A nanobody against a MerR family regulator

Let us begin with the surface our binder covers, on a MerR family transcriptional regulator from Limisphaerales. It is built from helices and adjoining loops, where leucines and aromatic rings lie among charged side chains, many of them arginines.

Here is the target: MTQSPCDSPLVALDGYEPGPELLHSIEAAARMTHVPRRLIALYCRHGLVAPVMDPEAGGWFFNDDGIRALRRIEHLRLMCGMNFTAIRLVLELLDEVERLQRELRFLRRR

And here is the starting nanobody: QVQLQESGGGLVQPGGSLRLSCAASGDNFSNYVMGWYRQAPGHQRELVAVKASGGRPNYTESVKGRFTISRDNARKMVYLQMNSLKPEDTAVYYCNAEKDLNDYDVDNVEEYWGQGTQVTVSS

Here is the predicted structure of the unmutated complex.
Amino acid sequence: MTQSPCDSPLVALDGYEPGPELLHSIEAAARMTHVPRRLIALYCRHGLVAPVMDPEAGGWFFNDDGIRALRRIEHLRLMCGMNFTAIRLVLELLDEVERLQRELRFLRRR
Amino acid sequence: QVQLQESGGGLVQPGGSLRLSCAASGDNFSNYVMGWYRQAPGHQRELVAVKASGGRPNYTESVKGRFTISRDNARKMVYLQMNSLKPEDTAVYYCNAEKDLNDYDVDNVEEYWGQGTQVTVSS
């Protein structure tokens, strides 16, 4: 199972980062996540998702982390029945877990 | 219904600092997500920072570590502390208020904008 919206808490070896980050337009993100474009824009304005700005194209784009965040928000909202205050808290906690997992991998790599 | 008035813009040398202020009028300030946006000539308006009443702020990548958004709900103020300013930060900065998602239907979001304050970073 490799499609979980939440990463496993297990510590893994740090890999190298391959080539340029793949970016998806807001329209593509809407198709990929089944989240209406207007709602994606709203989530960005309210700080639930951090879009990547493309200076040349002008507008909001989303990397893989952004796509995962959108799916997670909709899962928490629709399947878990959470309000947005609770969703913000969960997203903050998951971000902190990821940070700590990266720090742990770095320290254990040697 | 909500009026926003920015202040604190000006001319500053690279590496300098500036603090923008935005005074909000109206009731229910705590129900709004406050934000700063900027627009440079020839560019689209871009998000700089946002802060709801709760939770942590969010920043565009280019300003992380240099800019800090804060808010004072009692005084109905929001601030943008801008440190280590670069010529690329030159823009008109706009204060924005949008009602928080929890208080209203996601289909009927309302937002308000200030008139903007110019920040110029030049040697």

Every structure and binding effect here is a prediction, obtained by evaluating modelled interfaces rather than by measurement. Numbering runs sequentially along each chain, with no antibody scheme. Replacements are always in the binder, and each variant is compared with the template, our best design so far.

Variant 1. We start with N58L in CDR2 and E98H in CDR3. The starting nanobody cannot be placed reliably on the target, so the old contacts are unknown. The pair tends to worsen predicted binding. The placement stays uncertain, leaving no structural explanation, and we keep the original.

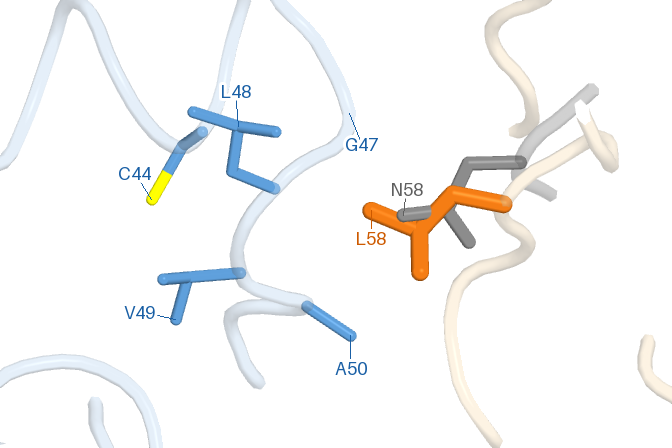
N58L, with the old side chain gray, the new one orange, and target C44, G47, L48, V49 and A50 blue. Each close-up shows one of several predicted models, with close polar atoms joined by dashes; the text follows the consensus of the predictions, so the two can differ.

Variant 2. Next is D100V in CDR3, again with no known contacts to guide us. Here the replacement raises predicted binding, and this becomes the template. A credible pose emerges, with V100 against target L42 and F84. Valine probably offers these nonpolar residues packing that aspartate cannot.

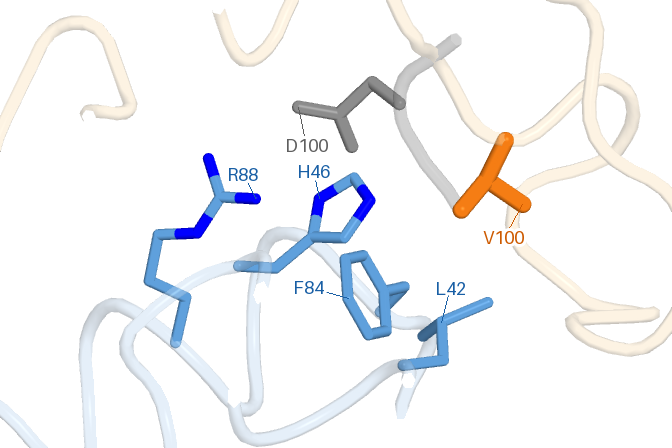
D100V beside target L42, H46, F84 and R88.

Variant 3. In CDR2 we pair G54L with Y59K. G54 grazes target E92, while Y59 grazes target M53 and W60. The short version: likely no change in predicted binding, so the template stays. The pose shifts, but L54 only brushes target E92 and K59 target A50. Gains and losses elsewhere may cancel.

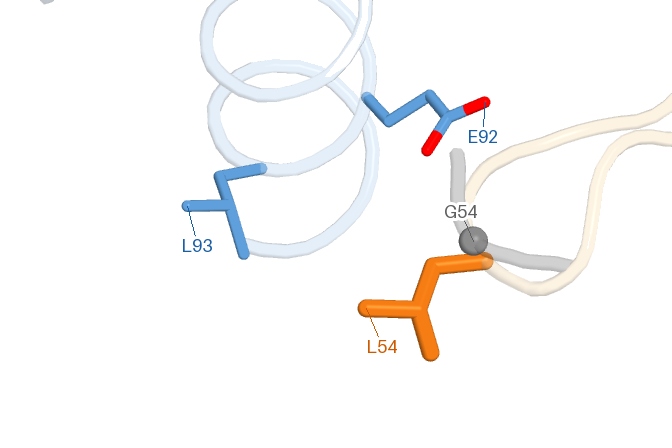
G54L near target E92 and L93, with the old binder overlaid on the new pose.

Variant 4. Now take D103L in CDR3. The aspartate rests against target N83 and F84, shares a backbone hydrogen bond with F84, and hydrogen-bonds to target T85. The resulting nanobody is predicted to bind far more loosely than the template. It has no dependable pose, perhaps because leucine brings nonpolar bulk into a close, polar contact.

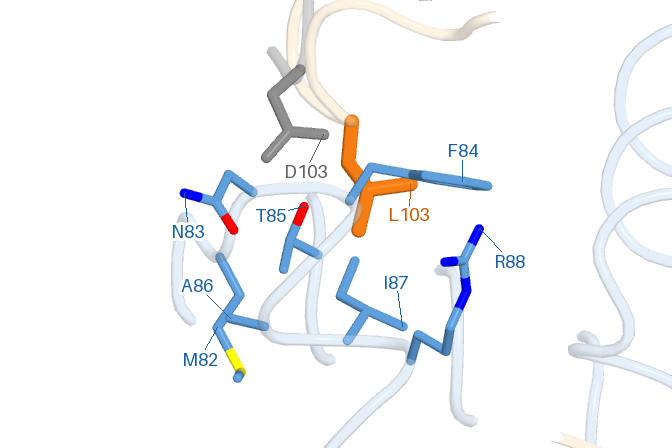
D103L overlaid on the earlier pose, beside target N83, F84 and T85.

Variant 5. A52L enlarges a CDR2 residue that lightly touches target H46. In the prediction, this appears to compromise binding. The placement becomes uncertain, and there may simply be too little room for leucine.

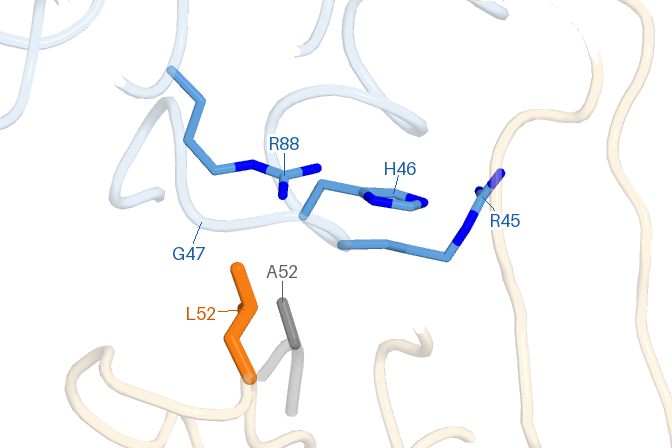
A52L near target R45, H46, G47 and R88.

Variant 6. We combine Y59F in CDR2 with V109I in CDR3. Y59 skims target M53 and W60, and V109 skims target L42. The predicted outcome is essentially no change in affinity, and neither is kept. Those light contacts persist, and I109 also brushes target R45. Conservative changes at such marginal contacts probably matter little.

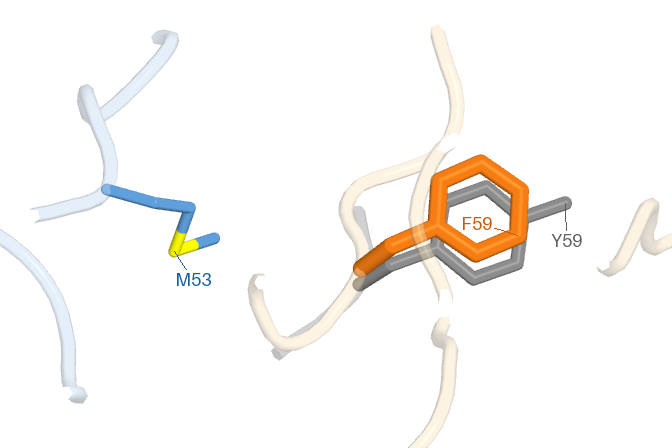
Y59F beside target M53.

Variant 7. Consider V33L in CDR1, where valine sits against target H46. It tends to worsen predicted binding, and no reliable pose remains. The longer leucine may crowd a contact that valine already fills.

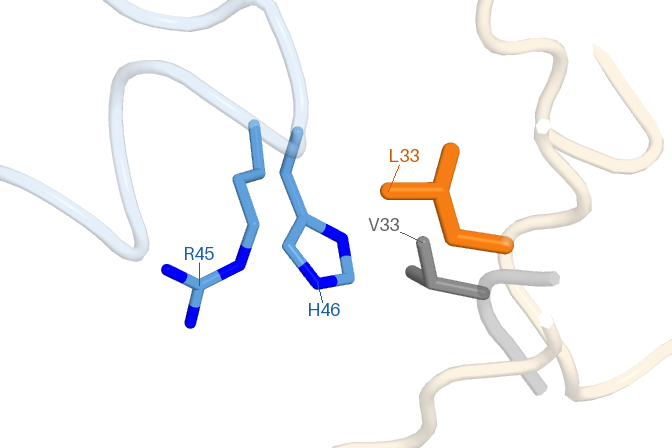
V33L beside target R45 and H46.

Variant 8. D103R puts arginine in place of the aspartate that engages target N83, F84 and T85. Here the replacement lowers predicted binding sharply. The nanobody cannot be placed with confidence, plausibly because so long a side chain does not fit.

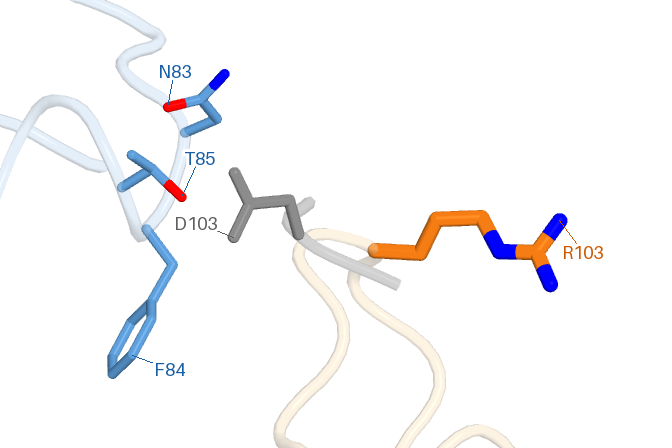
D103R overlaid on the earlier pose, with target N83, F84 and T85.

Variant 9. E98L and L101M come together in CDR3. E98 forms a salt bridge with target R45 and a hydrogen bond with target H46, while L101 has no consistent partner. In short, the prediction is better binding, and both are carried forward. L98 lies against R45 and H46, and M101 still lacks a steady contact. The pose shifts, letting binder Y37 hydrogen-bond to R45 and binder A52 meet target R88. Leucine may suit the arginine's hydrocarbon stem and the histidine ring, though we cannot divide the credit.

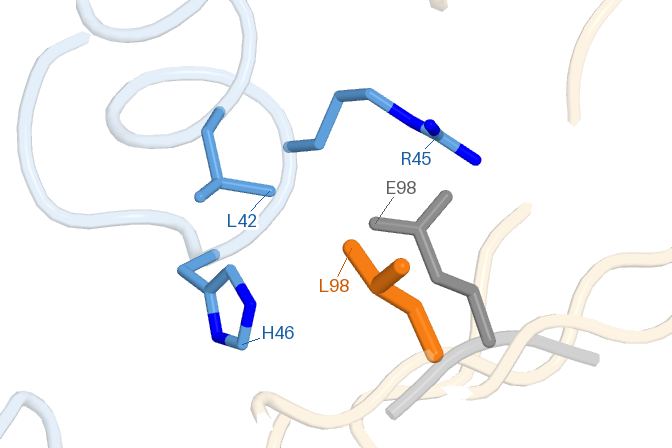
E98L beside target L42, R45 and H46.

Variant 10. G55M adds a side chain in CDR2, where glycine just reaches target E92. The result is a looser predicted binder than the template, with no trustworthy pose. The loop may need glycine's small size or flexibility.

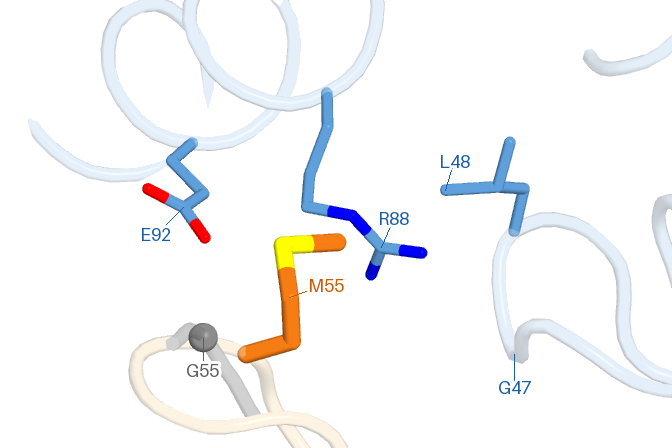
G55M near target G47, L48, R88 and E92.

Variant 11. Now comes D103H, in a template where the aspartate only grazes target N83. By computation, it appears to compromise binding severely, and the pose becomes uncertain. That faint contact does not explain the loss, but histidine, like leucine and arginine, is larger than aspartate.

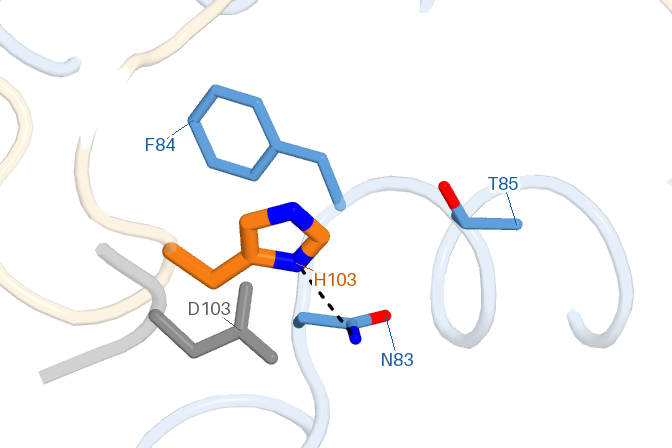
D103H beside target N83, F84 and T85.

Variant 12. We pair V100E with D107Q in CDR3. V100 now only brushes target H46, and D107 makes a salt bridge with target R38. The predicted outcome is a gain of affinity, and both join the template. E100 forms a salt bridge with target R88, while Q107 hardly meets R38. Binder M101 also gains a backbone hydrogen bond with target F84. Glutamate may reach a charge that the original, shorter aspartate could not, though its effect is not isolated.

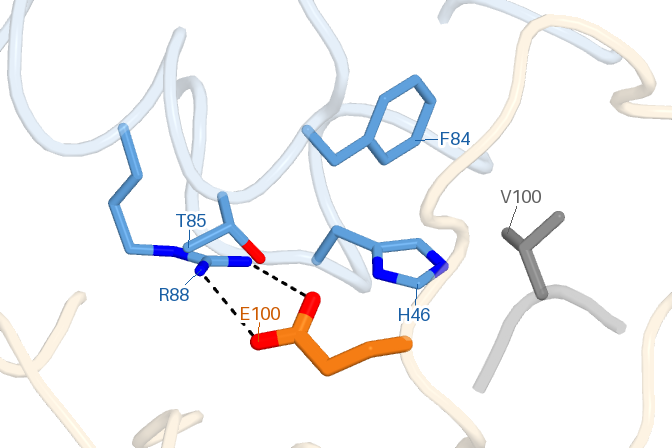
V100E near target H46, F84, T85 and R88, with the old binder overlaid on the new pose.

Variant 13. Consider N96R with Y104I, both in CDR3. N96 hydrogen-bonds to target R45, and Y104 rests on target G81 and hydrogen-bonds to its backbone. The pair tends to worsen predicted binding greatly, leaving no convincing pose. Repulsion between R96 and R45 could be responsible, as could losing the tyrosine.

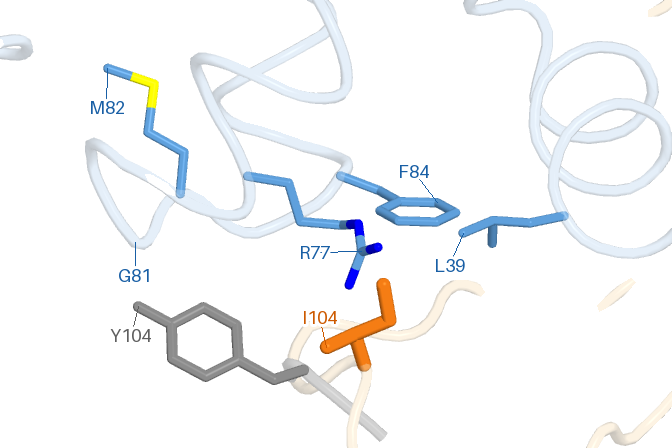
Y104I overlaid on the earlier pose, near target L39, R77, G81, M82 and F84.

Variant 14. N96H accompanies V106I in CDR3. N96 has its hydrogen bond to target R45, while V106 nestles against target L39 and F84 and bonds through its backbone to target R38. Here the pair lowers predicted binding. H96 scarcely reaches R45, and I106 lies against target L39 and L42. Hydrogen bonds from binder Y37 to R45 and binder M101 to F84 also vanish, so a thinner polar network may be the cause.

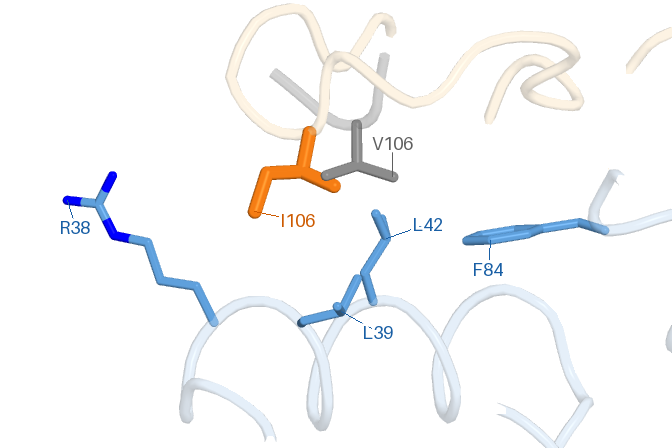
V106I among target R38, L39, L42 and F84.

Variant 15. E111S changes a CDR3 glutamate that forms a salt bridge with target R45. The short version: binding is expected to improve, and this becomes the template. S111 hydrogen-bonds to R45. Binder Y104 settles against target L39, Y43 and R77, although binder Y37, M101 and Y104 lose hydrogen bonds. The new packing may outweigh those losses.

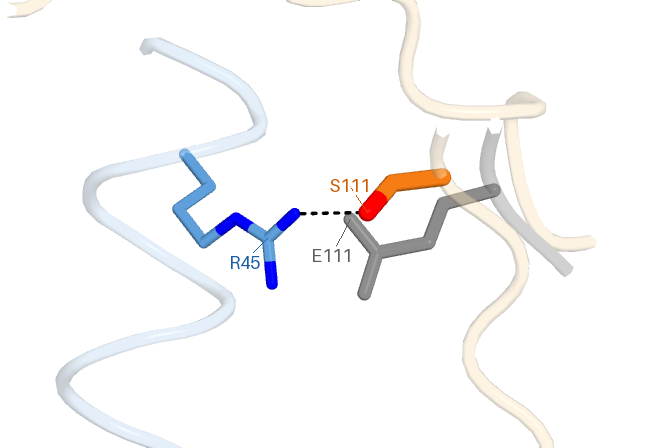
E111S beside target R45.

Variant 16. G54L returns, this time with D103G. G54 lightly touches target R88, and D103 target F84. The resulting nanobody is predicted to bind more tightly than the template, and replaces it. L54 sits against target L89, and the backbone of G103 hydrogen-bonds to target R77. Binder M101 regains its backbone bond to F84, and binder V106 gains packing against R77 and F84. Glycine may let CDR3 settle where larger residues cannot. G54L earlier had a different partner and template, so either replacement could contribute.

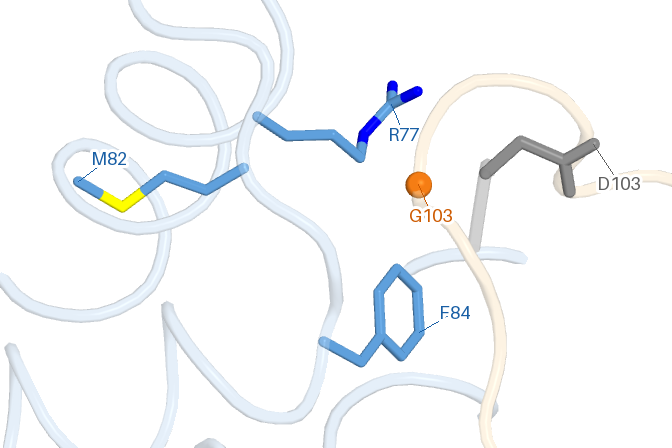
D103G near target R77, M82 and F84, with the old binder overlaid on the new pose.

Variant 17. R56D and N58D put two aspartates into CDR2. R56 lies against target E92 and bonds to it through its own backbone, while N58 rests on target G47. In the model, the pair appears to compromise binding badly, and no clear pose survives. Negative charge near E92 is a plausible cause, as is lost packing.

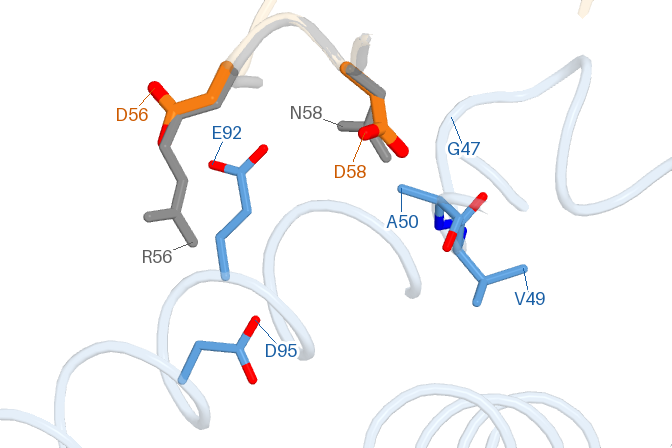
R56D and N58D overlaid on the earlier pose, near target G47, V49, A50, E92 and D95.

Variant 18. We combine L54Y with L98R. L54 contacts target L89, and L98 contacts target R45 and H46. The predicted outcome is a large loss of affinity. The nanobody adopts a different pose, with Y54 at target R45 and H46, and R98 against target V52, M53 and W60. Arginine may be repelled by R45, or tyrosine may be too large for its old site.

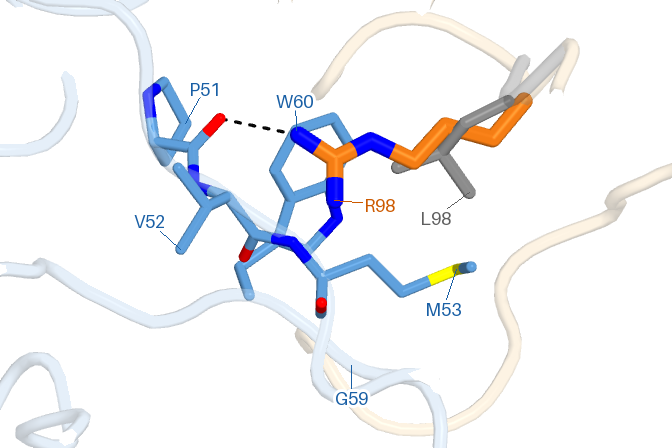
L98R near target P51, V52, M53 and W60, with the old binder overlaid on the new pose.

The best design overall is variant 16, which has a confidently modelled interface and is predicted to bind far better than the start. Relative to that start, it carries G54L, E98L, D100E, L101M, D103G, D107Q and E111S.

Here is its sequence: QVQLQESGGGLVQPGGSLRLSCAASGDNFSNYVMGWYRQAPGHQRELVAVKASLGRPNYTESVKGRFTISRDNARKMVYLQMNSLKPEDTAVYYCNALKEMNGYDVQNVESYWGQGTQVTVSS

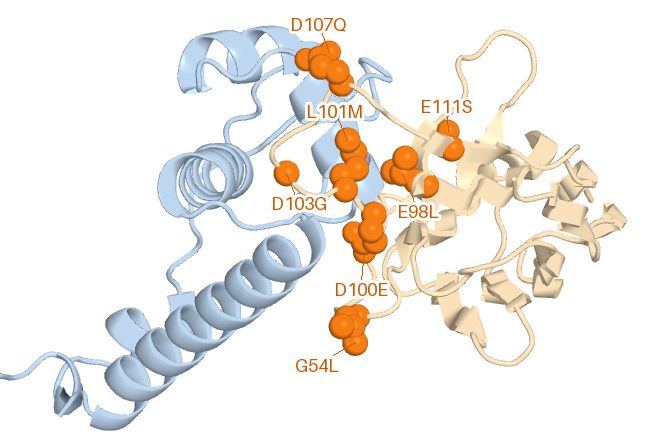
The final complex, with the target pale blue, the binder pale orange, and side chains that differ from the start as orange spheres.

So what does this target want? The predictions favor an interface carried mainly by CDR3, bearing in mind that most retained replacements arrive in pairs. Around target R45 and H46, they favor packing from binder V33, Y37 and L98, with a small hydrogen-bonding serine at 111. They favor glutamate at binder position 100, reaching target T85 and R88, and nonpolar M101, V106 and V109 over target L39, L42 and F84. Backbone hydrogen bonds from binder M101, G103 and V106 secure that loop, while CDR2 sets L54 against target L89 and R56 against target E92.

The predictions disfavor extra bulk at binder positions 33, 52, 55 and especially 103. Paired replacements also caution against aspartates at 56 and 58, arginine at 96 or 98, and disturbing N96, Y104 or V106. A salt bridge alone is no reason to keep a residue: the favored design gives up those at 98, 107 and 111, and gains one at 100.